Review of a minibinder designed against a Rieske domain protein

The target was a Rieske 2Fe-2S domain-containing protein from Myxococcota.

Target sequence: MTWHAVAKVGDVKRGDVLAVAVAGTDIVVGLDGDRYFATQRKCVHRGGDLVEGIISRGHIICPQHGWRFSTETGKTPEPSELCLVTYAVRVVEERIEVELKEGSECPPSA

Starting binder sequence: QNHLSIKEVFELIEYLRKNVPRMSDDEKYEKHDKLFVGLMQKSDETIRRERRPLKEMLKKVKDRNSIKILRIFLAR

The two are predicted to dock like this:
Amino acid sequence: MTWHAVAKVGDVKRGDVLAVAVAGTDIVVGLDGDRYFATQRKCVHRGGDLVEGIISRGHIICPQHGWRFSTETGKTPEPSELCLVTYAVRVVEERIEVELKEGSECPPSA
Amino acid sequence: QNHLSIKEVFELIEYLRKNVPRMSDDEKYEKHDKLFVGLMQKSDETIRRERRPLKEMLKKVKDRNSIKILRIFLAR
Repeated sequence: MTWHAVAKVGDVKRGDVLAVAVAGTDIVVGLDGDRYFATQRKCVHRGGDLVEGIISRGHIICPQHGWRFSTETGKTPEPSELCLVTYAVRVVEERIEVELKEGSECPPSA
Repeated sequence: QNHLSIKEVFELIEYLRKNVPRMSDDEKYEKHDKLFVGLMQKSDETIRRERRPLKEMLKKVKDRNSIKILRIFLAR
């Protein structure tokens, strides 16, 4: 398991979403308040492109039907078991780095 | 809490349209979040009734996040 540099701190503005291909995986990276997050790029609901979504109140919002997914857990408040894969993010020397773990899955509800 | 009337929603869209180029990143985030929440709180009937005026505003807005927000609700 390896950390991948995906962007610099200045490349991602608060509320913005950036698309990155990392080791053959398409992800998005965003800044939710002061916390960087990363998720799969393709929305799990109907395949919407999350780079065209927005961030609001701890959620990334899919453009295709407005479904919201937690930037922290990938869970949705909608009545569904669908969940986005999230990835660990860290900042090292102004680099935003993402860890791609095999079997990254949404954690079960509490 | 931030219960915007539909009139206030349109005023916020216009405010964003006029002022985004001069806003800080924090102001943009705050105002776009307020717009999203204001629209999210509207019923499907209200959004349908206001569809034509919202489409007209979409033609005028230039910033990416206002465009994204309006498209989300116009796709409903």

All effects on binding described here, like the structures, were predicted by a model and not measured in a laboratory.

Trial 1 made the replacement I72Y in helix 4 of the starting design, the first template, and it ranked worse. The isoleucine had rested against target I54, I61 and P63. Tyrosine kept I54 and I61 but exchanged P63 for G66, while binder Y29 gained a hydrogen bond to the backbone of target G33. These contacts did not explain the decline, and the template stayed as it was.

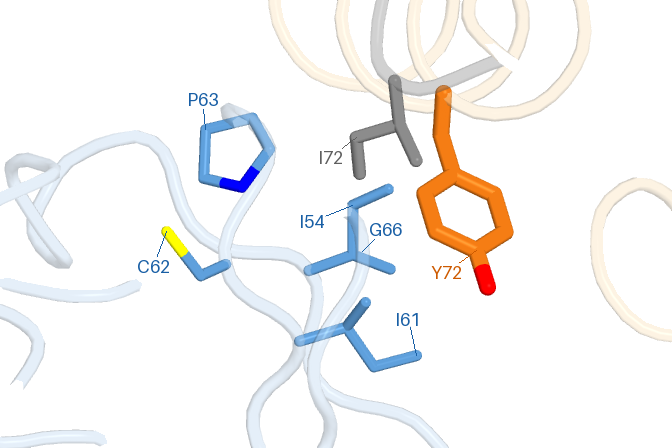
Binder I72Y near target I54, I61, P63 and G66, with the old side chain gray, the new one orange and target residues blue. In every panel, a dashed line is a polar contact in that particular model; a bond that most other predictions lack is treated as absent in the text.

Trial 2 introduced M40E in helix 2 and gave a better predicted binder. Methionine had only grazed target R68, whereas glutamate formed salt bridges with both R57 and R68 of the target. Binder D33 lost its own bridge to R57, but a carboxylate within reach of both arginines apparently more than compensated. The M40E design became the template.

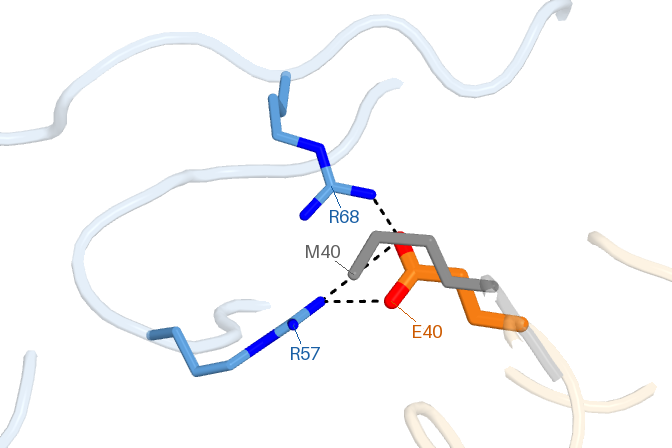
Binder M40E with target R57 and R68.

In trial 3, F36L/E40R/K68R ranked far worse. In helix 2, binder F36 had covered target I54, S56 and I61, and the smaller leucine reached only I61. Arginine at position 40 gave up the salt bridges and put a positive charge beside target R68. In helix 4, the binder's K68 had donated hydrogen bonds to the backbone of target V51 and G53, which arginine traded for a salt bridge with target E52. Each change could have hurt, and their shares could not be separated.

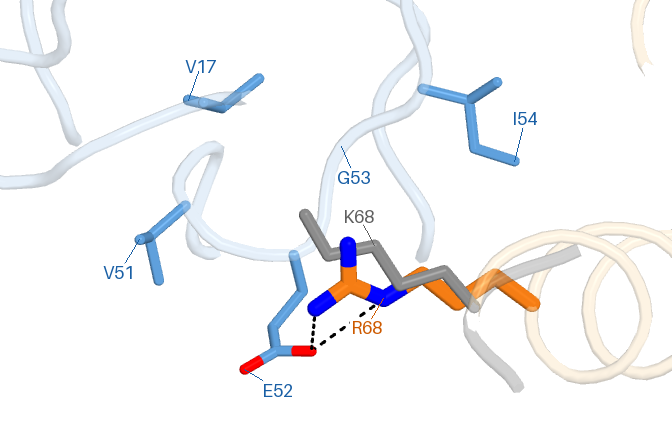
Binder K68R with target V51, E52, G53 and I54.

Trial 4 combined F36R/E40Q/R64M, and the variant was expected to be a far weaker binder. The model could not place it reliably on the target, so only the old contacts offered clues. The replacements put a charge where F36 had met a largely nonpolar patch, neutralized E40, and removed the helix 4 arginine that had hydrogen-bonded to the backbone of target V51.

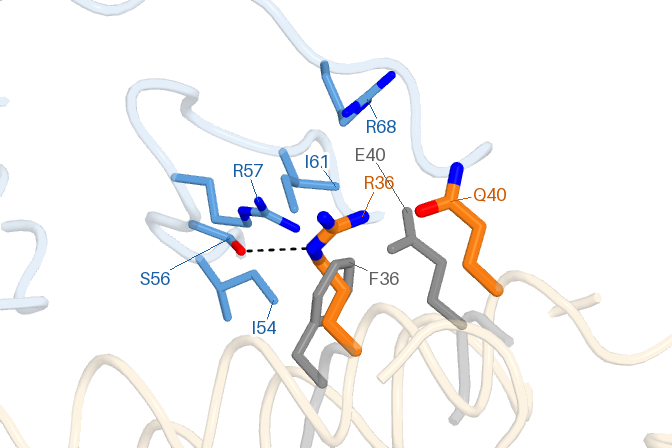
Binder F36R/E40Q with target I54, S56, R57, I61 and R68.

Trial 5 tested E40Q alone, which was predicted to be deleterious. Glutamine made only glancing contact with target R68, and the return of the bridge between binder D33 and target R57 did not make up for the lost salt bridges. Since glutamine has nearly the shape of glutamate, this comparison pointed to negative charge as the useful property at position 40.

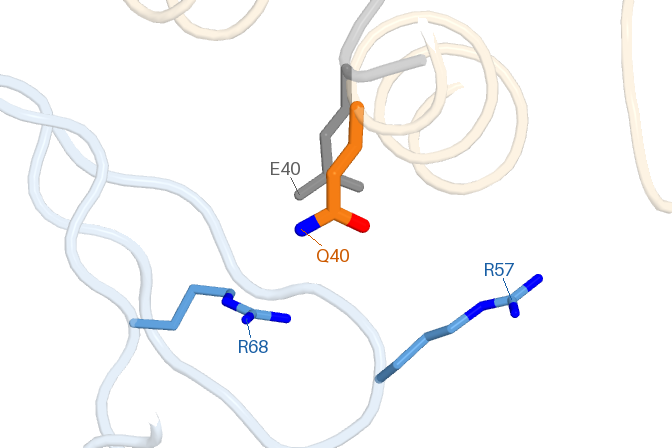
Binder E40Q with target R57 and R68.

Trial 6, N65R in helix 4, was predicted to be neutral. The asparagine had hydrogen-bonded to target D16, while the arginine only brushed target R14, G15 and D16 and formed no salt bridge. The hydrogen bond therefore seemed dispensable, or was offset by loose attraction between opposite charges. The template kept N65.

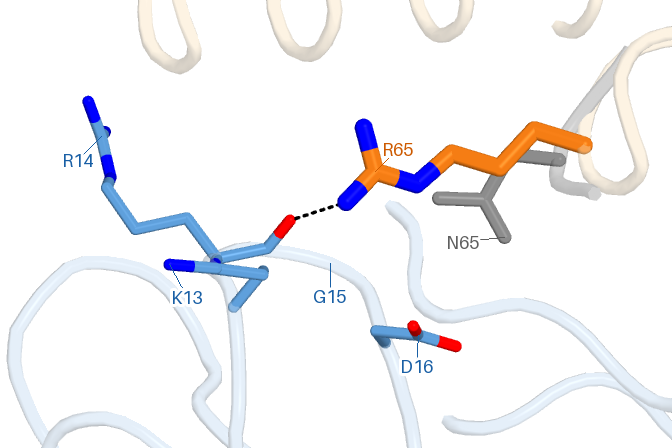
Binder N65R with target K13, R14, G15 and D16.

With M57L in helix 3, trial 7 ranked about the same as the template. Neither methionine nor leucine at this binder position made lasting contact with the target, which fitted an uneventful exchange of similar nonpolar side chains. The replacement was not carried forward.

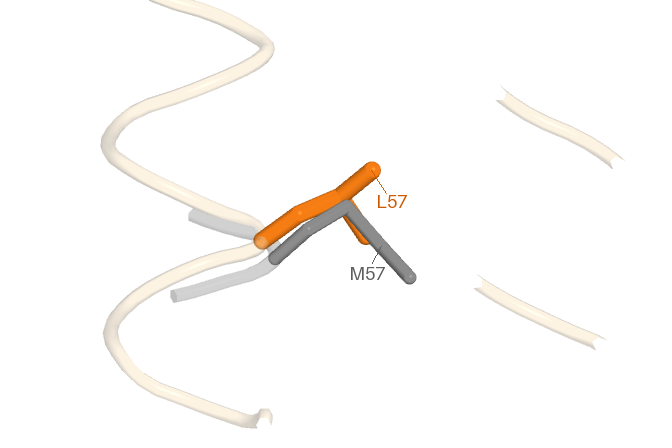
Binder M57L, with no target residue near enough to be drawn.

Trial 8 made I69V in helix 4 and left predicted binding essentially unchanged. Valine lay against target I54 just as isoleucine had, so the extra carbon of isoleucine appeared to add little. The template retained I69.

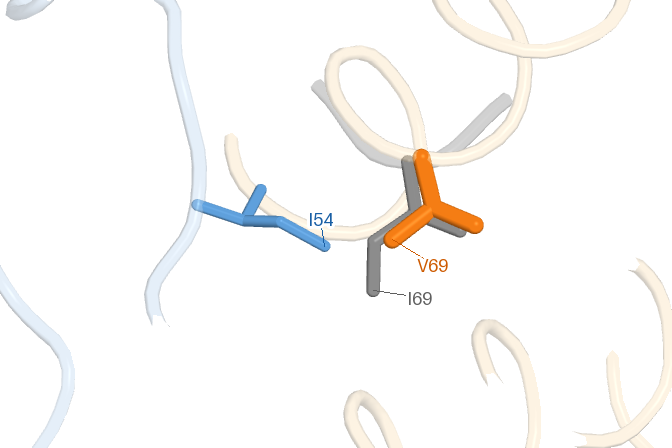
Binder I69V with target I54.

Trial 9 repeated I72Y, now on the template carrying E40, and it ranked better. Here the isoleucine had touched only target I54 and P63. The tyrosine kept both and added I61 and G66, although binder I69 drew away from I54. The broad ring plausibly covered this mostly nonpolar surface more fully than in trial 1, where it had missed P63. Only M40E distinguished the two backgrounds, so the value of the tyrosine seemed to depend on it. The M40E/I72Y design became the template.

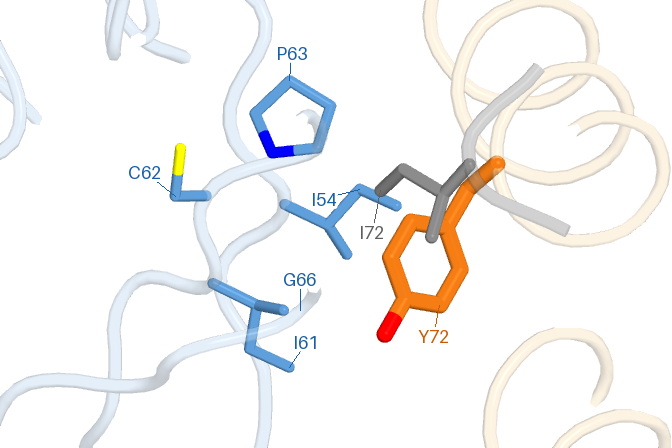
Binder I72Y with target I54, I61, C62, P63 and G66.

Y72S, in trial 10, produced a poorer predicted binder. Serine scarcely reached target I54 and P63 and lost I61 and G66 altogether. Binder I69 settled back onto I54, while binder Y29 lost its hydrogen bond to target G33. A hydroxyl on a short side chain was evidently no substitute for the aromatic ring.

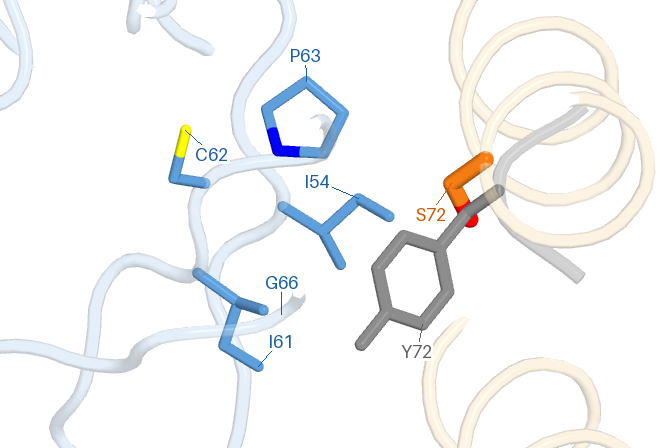
Binder Y72S with target I54, I61, P63 and G66.

Trial 11 tried N65Y, which ranked worse. The tyrosine still hydrogen-bonded to target D16 and also leaned on target G15 and D16. Elsewhere, however, binder Y29 and R64 lost their hydrogen bonds to the backbone of target G33 and V17, respectively. The bulky ring may have won its local contact by disturbing the fit of other residues.

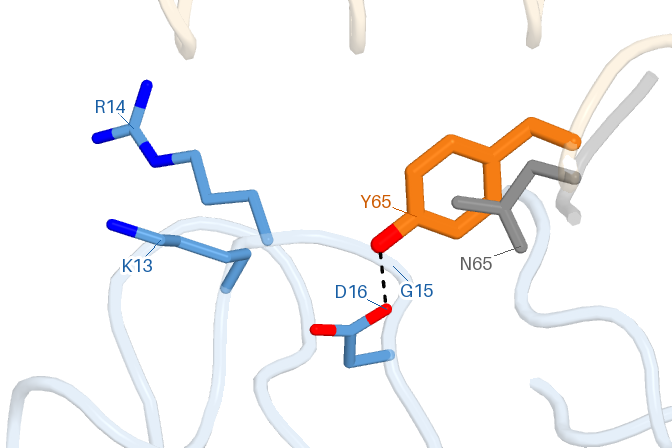
Binder N65Y with target K13, R14, G15 and D16.

Trial 12 brought together E40P/K68M/I69K and was predicted to be strongly deleterious. No dependable arrangement of the complex emerged. Proline removed the charge that had paired with target R57 and R68, and may have distorted helix 2. Methionine lacked the amino group with which binder K68 had bonded to the target backbone, and lysine at position 69 brought a charge near the nonpolar target I54. No single replacement could be blamed.

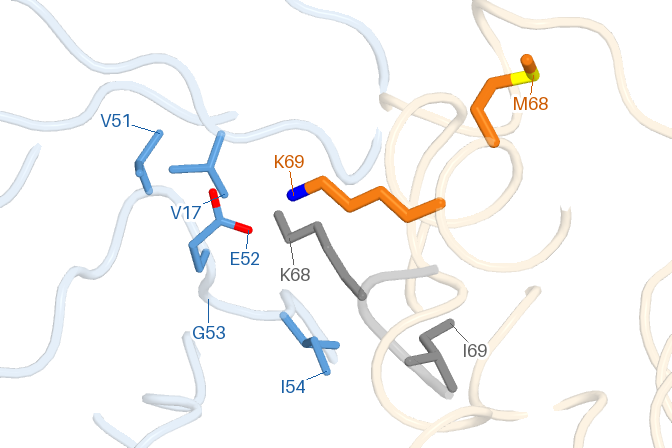
Binder K68M/I69K laid onto the earlier design's pose, with target V17, V51, E52, G53 and I54.

The N65E variant of trial 13 was expected to be a weaker binder. The hydrogen bond to target D16 gave way to a close approach of like charges, which probably repelled each other. Binder R64 picked up a salt bridge with D16 but lost its bond to the backbone of target V17. Binder D25 also lost its bridge to target K13, and binder K68 its bond to target V51.

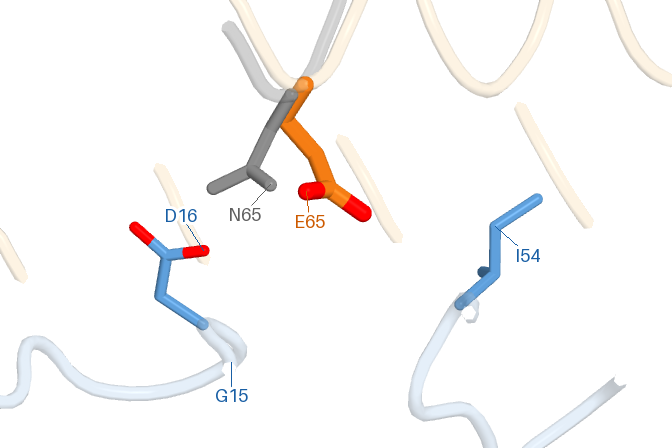
Binder N65E with target G15, D16 and I54.

Trial 14, Y29L/F36V/R64S, ranked far worse. In helix 2, Y29 had lain across target R14, G15 and G33, and leucine hardly reached even G33. Valine at position 36 kept target S56 but lost I54 and I61, and binder Y72 lost I61 too. Serine at position 64 bonded to target D16 in place of the V17 and V51 backbone. Shrinking all these side chains likely left the interface underfilled, though none was tested alone.

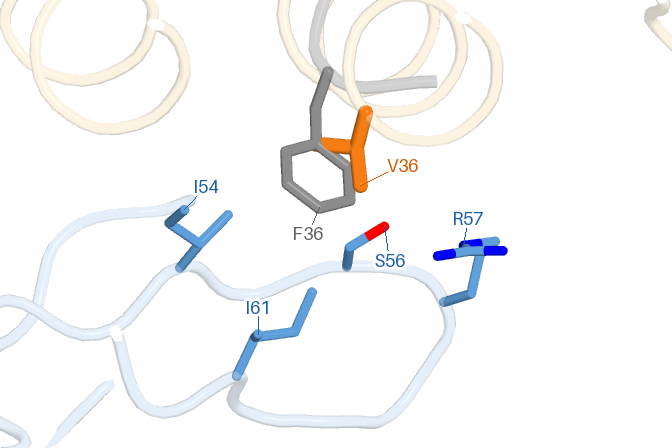
Binder F36V with target I54, S56, R57 and I61.

In trial 15, D26N/E40Q/K68Y gave a much poorer predicted binder. Its position on the target was too uncertain for new contacts to be read. The amides removed the charges that had linked binder D26 to target R14 and binder E40 to target R57 and R68, while tyrosine replaced the lysine bonded to target V51 and G53. E40Q had already been unfavorable alone, and the larger drop here suggested a further cost from one or both of the others.

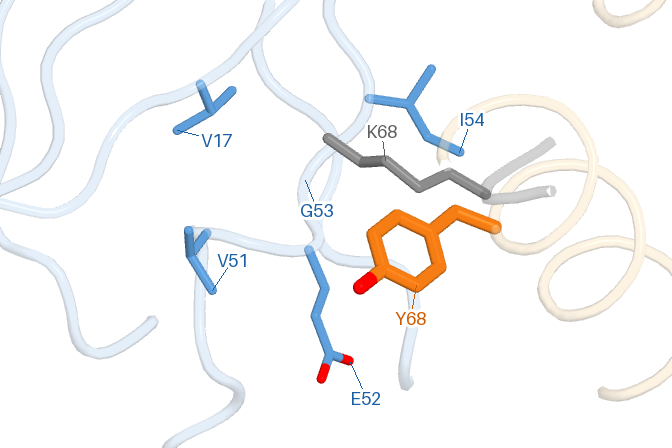
Binder K68Y with target V51, E52, G53 and I54.

Trial 16 made the single replacement I69W, and it ranked far worse. Tryptophan pressed against target I54, which isoleucine had only skimmed in this template. Yet binder Y72 lost contact with target I61, and binder R64 lost its bond to the backbone of target V17. Given that valine had been tolerated earlier, the likeliest reading was that the large indole crowded helix 4 out of position.

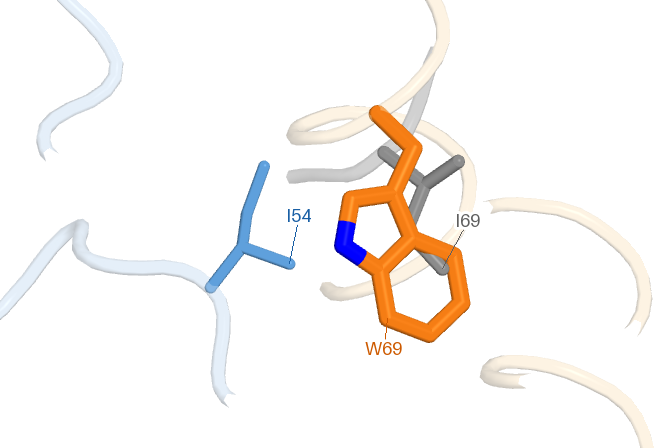
Binder I69W with target I54.

Trial 17 applied D26E/Y29F/N65R, a combination predicted to be beneficial. In helix 2, glutamate at position 26 lost the salt bridge to target R14, but neighboring binder D25 moved its bridge from target K13 to R14 and also bonded to the R14 backbone. Phenylalanine at position 29 gave up the hydrogen bond to target G33, yet stayed against R14, G15 and G33 and added I55. Arginine at position 65 formed a salt bridge with target D16, lay along G15 and bonded to the R14 backbone, while binder R64 lost its bond to target V51. N65R alone had been neutral on an earlier template, so the gain could be assigned only to the set, which was carried forward as the template.

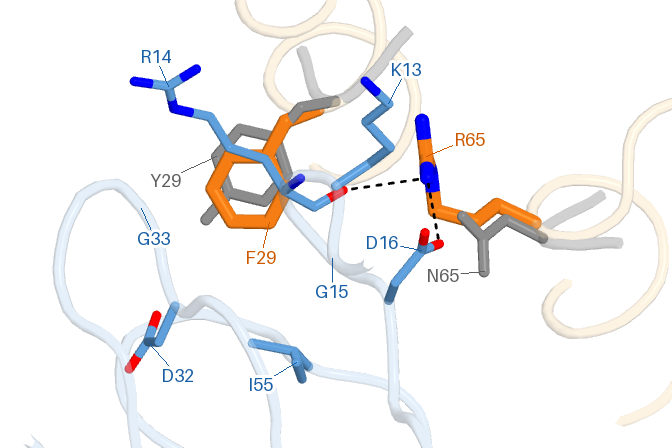
Binder Y29F/N65R with target R14, G15, D16, G33 and I55.

Trial 18 made E14D in helix 1 of the binder and was predicted to be neutral. Neither acid had a persistent contact with the target. Binder R65 nevertheless lost its bridge to target D16 and its bond to the target R14 backbone, hinting that those interactions were easily rearranged or contributed little. The replacement was not kept.

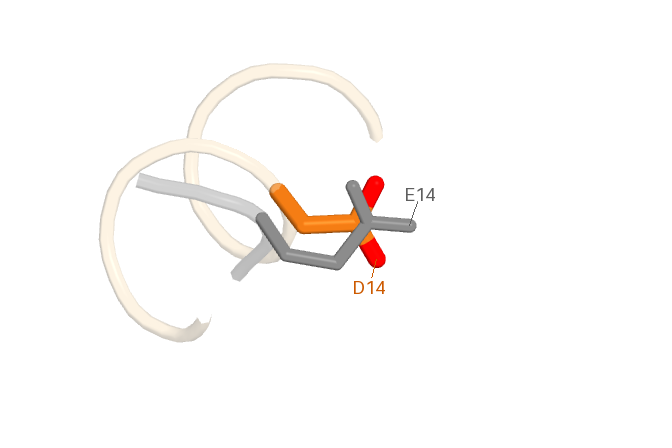
Binder E14D, with no target residue close enough to be shown.

The best design overall was that of trial 17, which carried D26E/Y29F/M40E/N65R/I72Y. It ranked far better than the starting design, and its interface was predicted with confidence.

Final binder sequence: QNHLSIKEVFELIEYLRKNVPRMSDEEKFEKHDKLFVGLEQKSDETIRRERRPLKEMLKKVKDRRSIKILRYFLAR

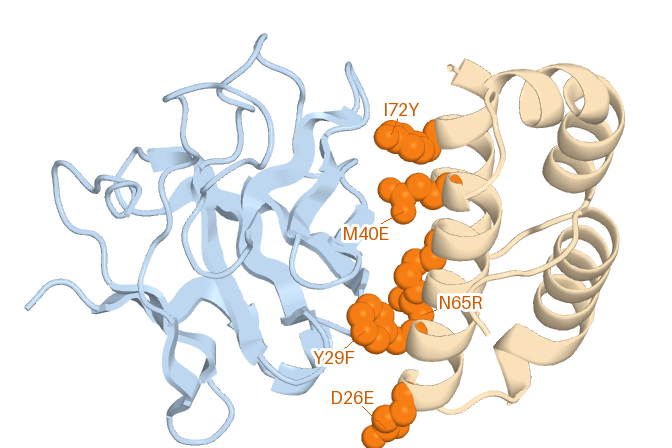
The whole final complex, with the target pale blue, the binder pale orange and the side chains that differ from the start as orange spheres.

The predictions favored a binder that used helices 2 and 4 to cover the nonpolar patch at target I54, I61 and P63 and to match the charges around it. The clearest preference was for glutamate at binder position 40, facing target R57 and R68, where methionine and glutamine both ranked worse. With that glutamate present, tyrosine at position 72 was preferred to isoleucine or serine. Binder F36, on the same patch, and binder K68, bonded to the backbone of target V51 and G53, also looked worth keeping, although they were only ever replaced in combinations. Binder D33 and V37, which met target S56 and R57, were never varied.

Along target R14, G15 and D16, the predictions favored phenylalanine at binder position 29 and arginine at 65, taken together with E26 and with binder D25 pairing with R14. They argued against glutamate or tyrosine at position 65 and against tryptophan at 69, where a modest aliphatic side chain sufficed. Combinations that stripped aromatic rings from the interface or removed the negative charge at position 40 ranked far worse, while conservative replacements away from the interface, at binder positions 14 and 57, offered no predicted gain.